Editing a nanobody against a thiamine-binding protein

The target is a thiamine-binding protein from Bacillota, possibly a single domain of it: MMCGKNPEEHWLSCQLTFCPLGSETFLDEIEEALEIIRQSGLEYEIGSMSTIVKGPGSEVLALLERIAVTMDERGCRFSMPATLSNLCGLQ

The starting nanobody, numbered sequentially along its chain, is: EVQLVESGGGVVQPGGSLRLSCVASRIAVSKNTMAWYRQTPGNQRDWLATISRSGYLSYADSVKGRFTVSRDNAKNTVYLQMNSLRPEDTALYYCRDWTDNYWGQGTLVTVSS

Backbone model:
Amino acid sequence: MMCGKNPEEHWLSCQLTFCPLGSETFLDEIEEALEIIRQSGLEYEIGSMSTIVKGPGSEVLALLERIAVTMDERGCRFSMPATLSNLCGLQ
Amino acid sequence: EVQLVESGGGVVQPGGSLRLSCVASRIAVSKNTMAWYRQTPGNQRDWLATISRSGYLSYADSVKGRFTVSRDNAKNTVYLQMNSLRPEDTALYYCRDWTDNYWGQGTLVTVSS
């Protein structure tokens, strides 16, 4: 299975789950992470257990960094398992 | 150090059009993901549109089909073309360097008859 037809972009697919830890406002932090994803300009699908993001690899990685830095700056302890693949499962 | 300067706001009648500009310094708009937001009093800033560093475009549902984001790399400028304006589009409009998290000061758009 091959991702896209644009090899210059080096597409990645990322499955991630943002898990705030020990927060009484955890739903707010989850919603903020989802808004960051929505605002990134990348293709995404929000599922019940995880979010899938696809796009040029550097932009996918920048999104993960943006989420992490944003939550660190607001003092949110978190875990964010993420799986990266260069195979396209969702086109 | 990074500065984003929005301009092009003003008063326009419903159904009218405006084009906002965001001139950047000390970053290249071609290498960063850039976005537009707006804010009404008492509310959080609402995301409107993004142009990714690779040129992909994304829009909030409330403006899709009416607003278009673009950039001119030679002028280091990001644009927001706003068509079919409505009174609820009245707001302070902000440009954001999403990649490095810098904000402009905003330009006011008023839509009223």

Every structure and outcome here comes from prediction rather than measurement.

The first step makes T33F in the binder's CDR1. The variant's predicted binding falls far short of the starting design, our first incumbent. Thr33 only grazes the target's Ser40 and Glu59, and with phenylalanine the binder cannot be placed reliably. The ring may be too bulky for a spot so near the target's surface.

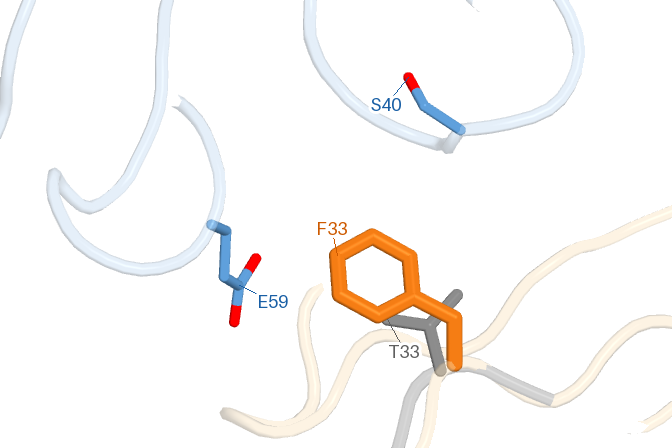
T33F is shown near the target's Ser40 and Glu59, with the old side chain gray, the new one orange and target residues blue. In every panel, a dashed line is a polar contact in that particular model; only those that persist from model to model count as bonds in the text.

With S52Y/S54T in CDR2, the modelled association seems to deteriorate sharply. Both serines hydrogen-bond to the target's Glu59, Ser54 through its backbone as well as its side chain. The variant has no dependable predicted arrangement. Larger residues may crowd the glutamate, though neither edit can be blamed alone.

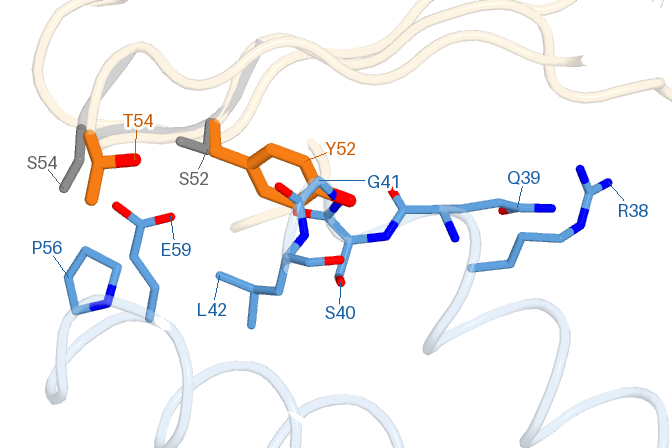
S52Y/S54T is laid onto the earlier design's pose near target residues including Gly41 and Glu59.

Our model estimates that S52T leaves binding about the same. Threonine rests against the target's Gly41 and Glu59 but lacks the serine's hydrogen bond, and the backbone of the binder's Thr99 loses its bond to the target's Arg66. Added packing may offset these losses. The starting design remains the incumbent.

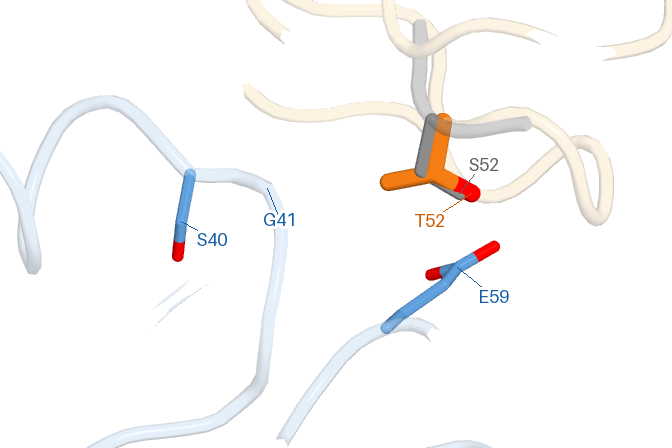
S52T is shown with the target's Ser40, Gly41 and Glu59.

In the presence of R53P in CDR2, predicted binding appears enhanced. Proline lies against the target's Glu59, as arginine did. Elsewhere, the binder's Tyr56 loses contact with the target's Glu9 and Pro56, and the backbone of the binder's Trp98 loses its hydrogen bond to Arg66. The contacts do not explain the gain, but proline restricts the backbone and may steady the loop. R53P is carried forward.

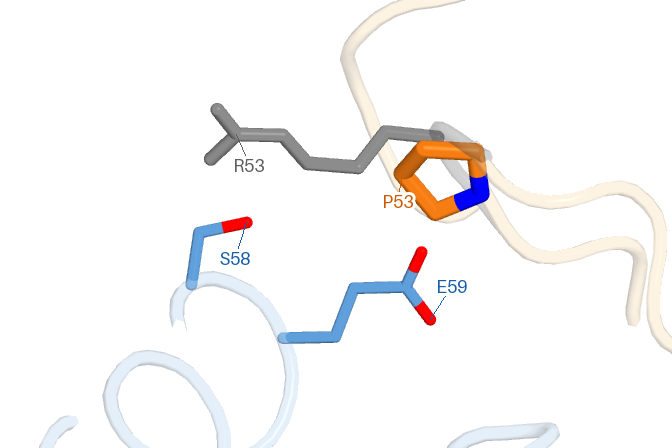
R53P is shown with the target's Ser58 and Glu59.

On the next prediction, P53I would make binding weaker. Isoleucine also touches the target's Glu59, and the Trp98 backbone bond returns, but the binder's Ser52 loses its hydrogen bond to Glu59 and its Asn101 leaves Arg66. All three residues tried at position 53 reach the glutamate, so proline's advantage plausibly lies in loop shape. Proline stays.

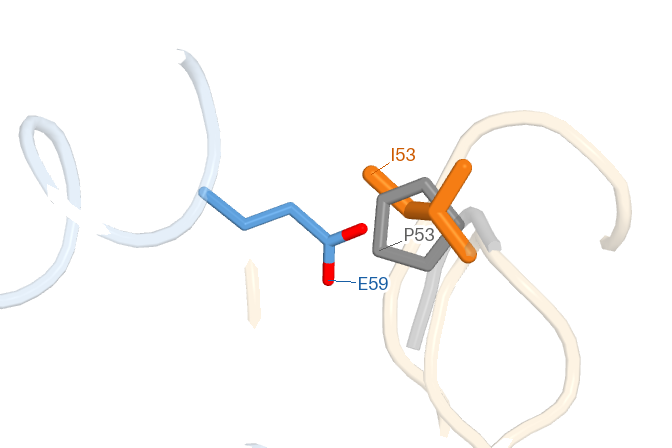
P53I is shown beside the target's Glu59.

The S52D variant's predicted binding underperforms the incumbent by a wide margin. Ser52 hydrogen-bonds to the target's Glu59, whereas the aspartate variant yields no trustworthy complex. The likely cause is that a hydroxyl donor gives way to a negative charge beside another negative charge.

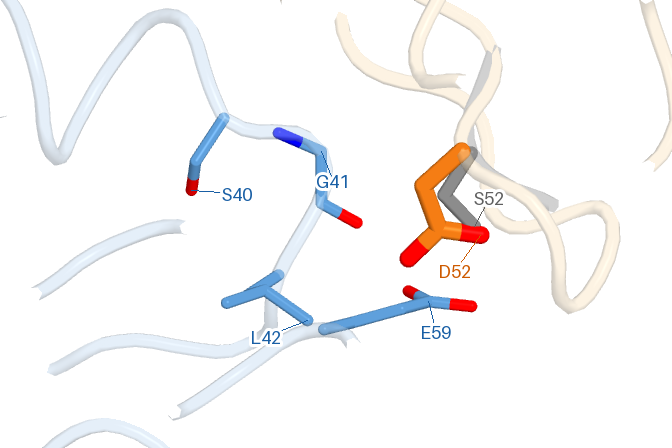
S52D is laid onto the earlier design's pose near the target's Ser40, Gly41, Leu42 and Glu59.

With S52T, now made alongside Pro53, the modelled association seems to improve. This time threonine keeps the hydrogen bond to the target's Glu59 while also nestling against Gly41, and the binder's Tyr56 regains its contacts with the target's Glu9 and Pro56. Threonine offers both a hydroxyl and a methyl group, and the proline may position it to use both. An edit that is neutral in one background can help in another. The incumbent now carries S52T/R53P.

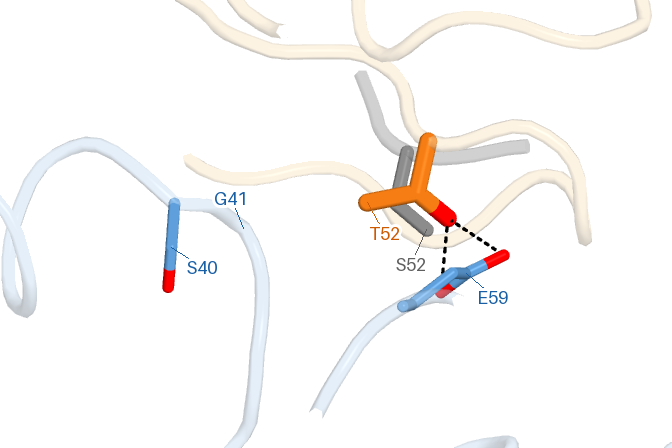
S52T is shown in the Pro53 background with the target's Ser40, Gly41 and Glu59.

Our model estimates that T52S/N101D diminishes binding. Serine keeps the hydrogen bond to the target's Glu59 but gives up Gly41. In CDR3, Asp101 retains asparagine's contact with the target's Arg66 and adds a salt bridge to it, yet also sits near the like-charged Glu73. The binder's Trp98 gains contact with Gln39. Undoing the previous step could itself account for the decline, so the aspartate's own effect is uncertain. Neither edit is kept.

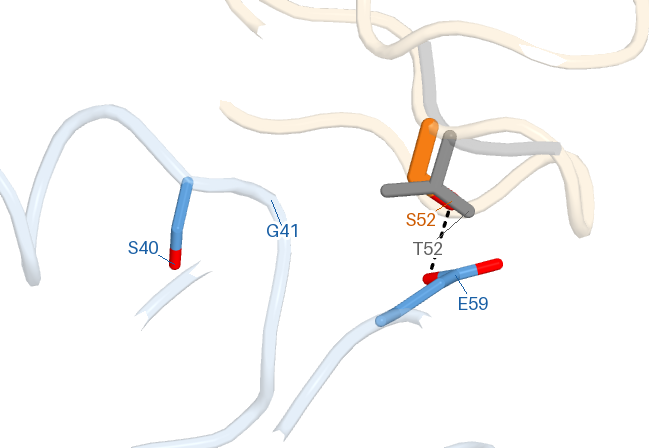
The T52S edit is shown with the target's Ser40, Gly41 and Glu59.

In the presence of R96I in CDR3, predicted binding appears diminished. Arg96 lies near the target's Arg66, so removing its charge might look helpful. However, isoleucine makes no lasting target contact, and the binder's Trp98 gains Gln39 while losing Leu63. Arginine may help hold the loop in place, which would outweigh the repulsion.

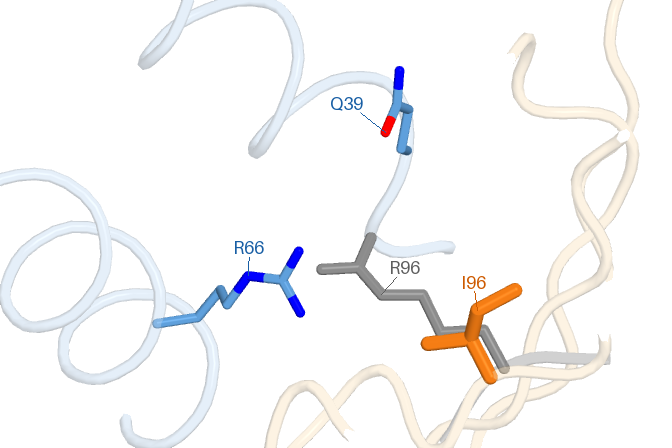
R96I is shown with the target's Gln39 and Arg66.

On this step's prediction, W98F in CDR3 would make binding little different. Tryptophan sits against the target's helical residues Ile36, Ser40, Leu63 and Arg66. Phenylalanine keeps these except Leu63 and picks up Gln39. Either aromatic ring seems able to cover this partly hydrophobic patch, and the incumbent keeps Trp98.

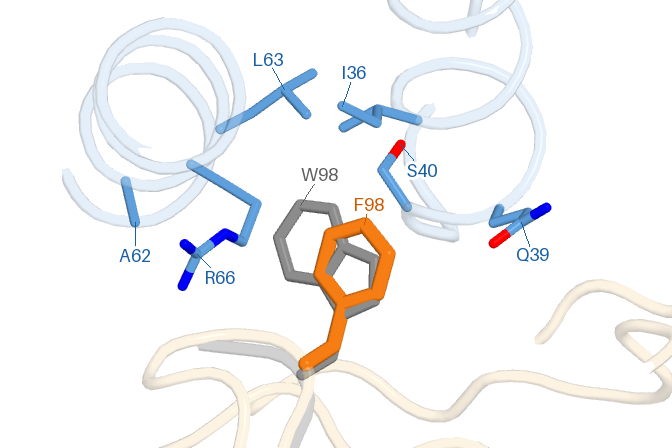
W98F is shown among the target's Ile36, Gln39, Ser40, Ala62, Leu63 and Arg66.

The T52Q/S54Y variant's predicted binding lags far behind the incumbent's. Thr52 and Ser54 both hydrogen-bond to the target's Glu59, and with them replaced the model finds no convincing placement. The edits cannot be separated, but enlarging this pair again goes badly, which suggests that space around the glutamate is tight.

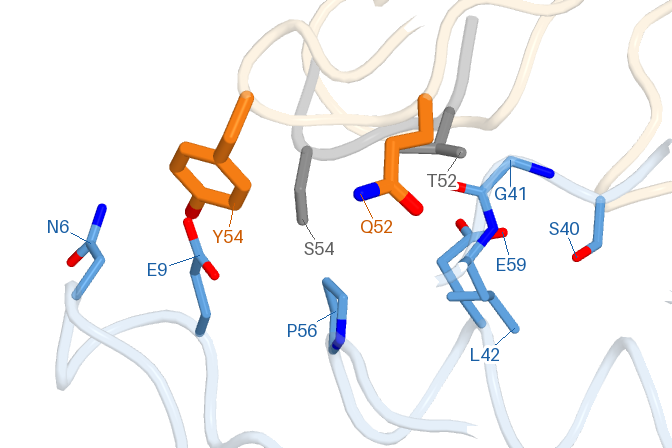
T52Q/S54Y is laid onto the earlier design's pose near target residues including Gly41, Pro56 and Glu59.

With M34W/Y56M, the modelled association seems to improve. Position 34 in CDR1 has no stable target contact before or after. In CDR2, Tyr56 hydrogen-bonds to the target's Glu9 and touches Trp11 and Pro56, while Met56 lies against Trp11 and Leu42. Flexible, nonpolar methionine may suit these hydrophobic neighbours, or Trp34 may act from within the nanobody. Neither edit is tested alone, and both enter the incumbent.

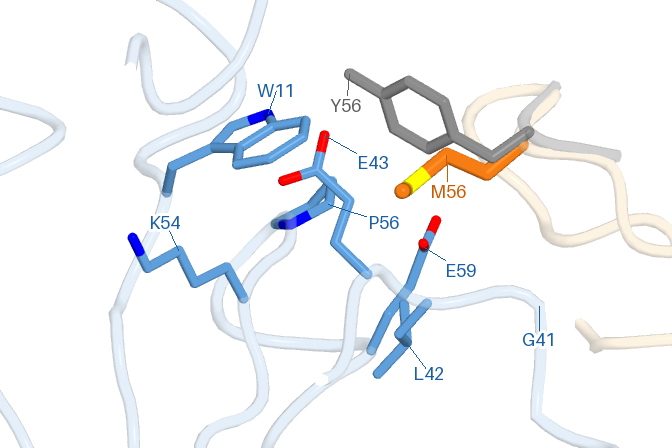
The Y56M edit is shown with target residues including Trp11, Leu42 and Pro56.

Our model estimates that V29I in CDR1 leaves binding essentially unchanged. Neither valine nor isoleucine engages the target consistently, as fits a conservative change away from the interface. Val29 stays.

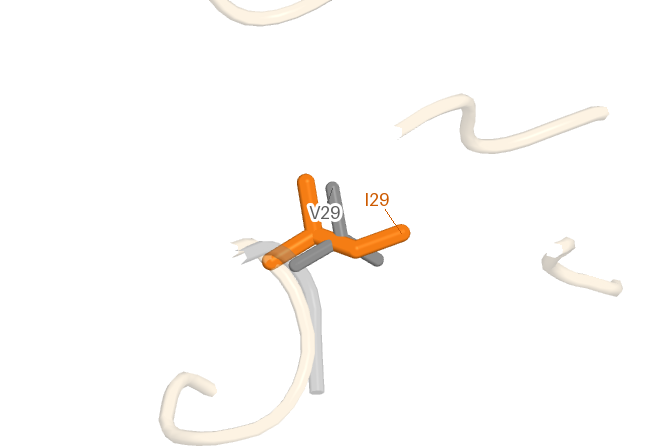
V29I is shown with no target residue close enough to be drawn.

In the presence of M56K, predicted binding appears greatly diminished. Met56 touches the target's Trp11 and Leu42, and with lysine the binder has no reliable position. A positive charge may be costly beside these hydrophobic residues and the target's nearby Lys54, although no modelled contacts confirm this.

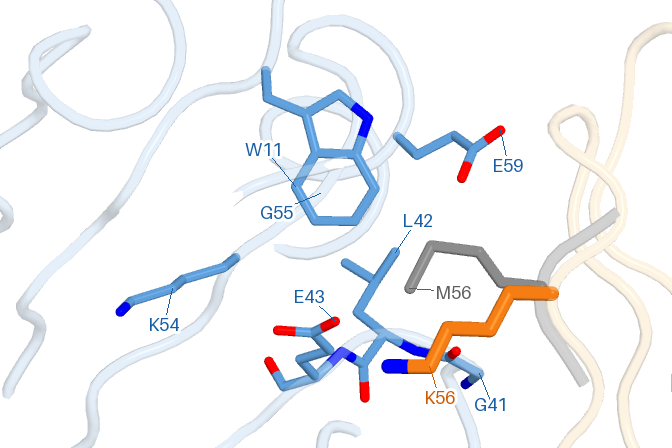
M56K is laid onto the earlier design's pose near target residues including Trp11, Leu42, Glu43 and Lys54.

On the following prediction, D100R in CDR3 would make binding about the same. Asp100 has no persistent target contact, and arginine merely brushes the target's Arg66. The position is probably exposed enough to accept either charge. The edit is not kept.

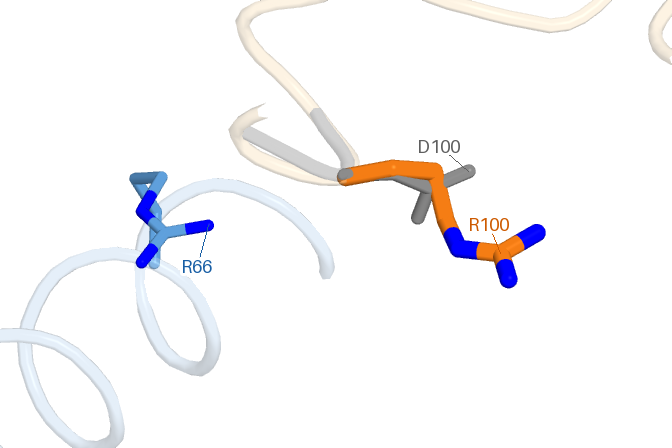
D100R is shown near the target's Arg66.

The M56N variant's predicted binding parallels the incumbent's. Asparagine gives up methionine's contacts with the target's Trp11 and Leu42 and only skims Gly41, while the binder's Thr52 loses its hydrogen bond to Glu59. The contacts do not explain why this costs so little, but the result argues that hydrophobic packing at position 56 is not essential. Met56 stays.

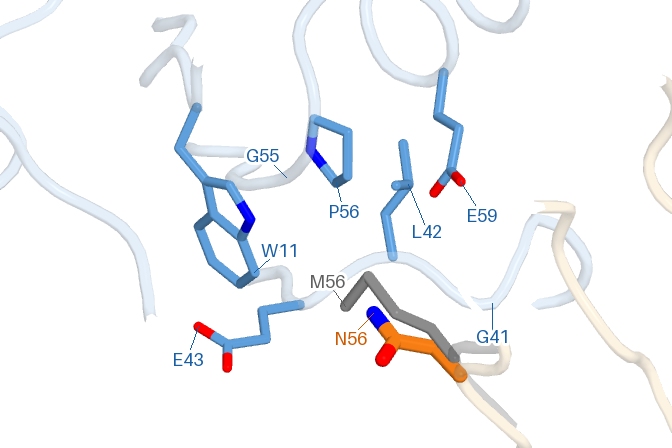
M56N is shown with target residues including Trp11, Gly41, Leu42 and Glu59.

The best design overall carries M34W/S52T/R53P/Y56M. Its predicted binding is far better than the start's, with moderate confidence in the modelled interface.

Its sequence is: EVQLVESGGGVVQPGGSLRLSCVASRIAVSKNTWAWYRQTPGNQRDWLATITPSGMLSYADSVKGRFTVSRDNAKNTVYLQMNSLRPEDTALYYCRDWTDNYWGQGTLVTVSS

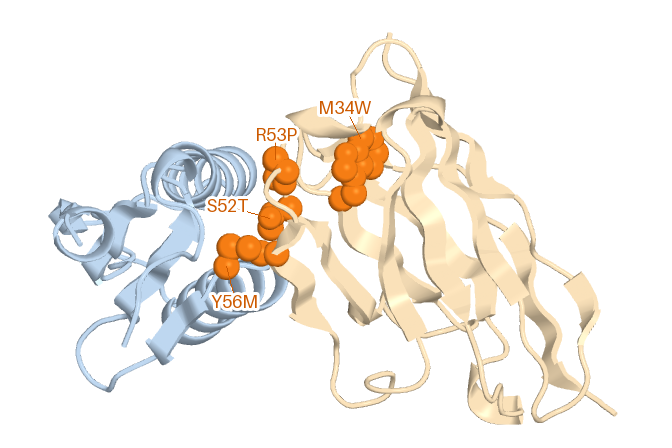
The final complex is shown with the target pale blue, the binder pale orange and side chains that differ from the start as orange spheres.

Against this target, the predictions favor a compact CDR2 around the target's Glu59, with small hydroxyl side chains at binder positions 52 and 54 and proline between them. Beside that proline, threonine does best at 52, where it also reaches Gly41. The binder's Tyr37, Trp47 and Thr50 hold the target's Gln39 through packing and, for Tyr37 and Thr50, hydrogen bonds, though none is varied here. In CDR3, either tryptophan or phenylalanine at 98 covers the patch around the target's Ile36 and Arg66, Asn101 adds contact with Arg66, and arginine is preferred to isoleucine at 96.

Binder position 56, near the target's Trp11 and Leu42, accepts the uncharged tyrosine, methionine and asparagine, with methionine and Trp34 favored as a pair over the starting residues. Positions 29 and 100 tolerate the changes tried. The predictions advise against a bulky ring at 33, a negative charge at 52, enlarging 52 and 54 together, and lysine at 56.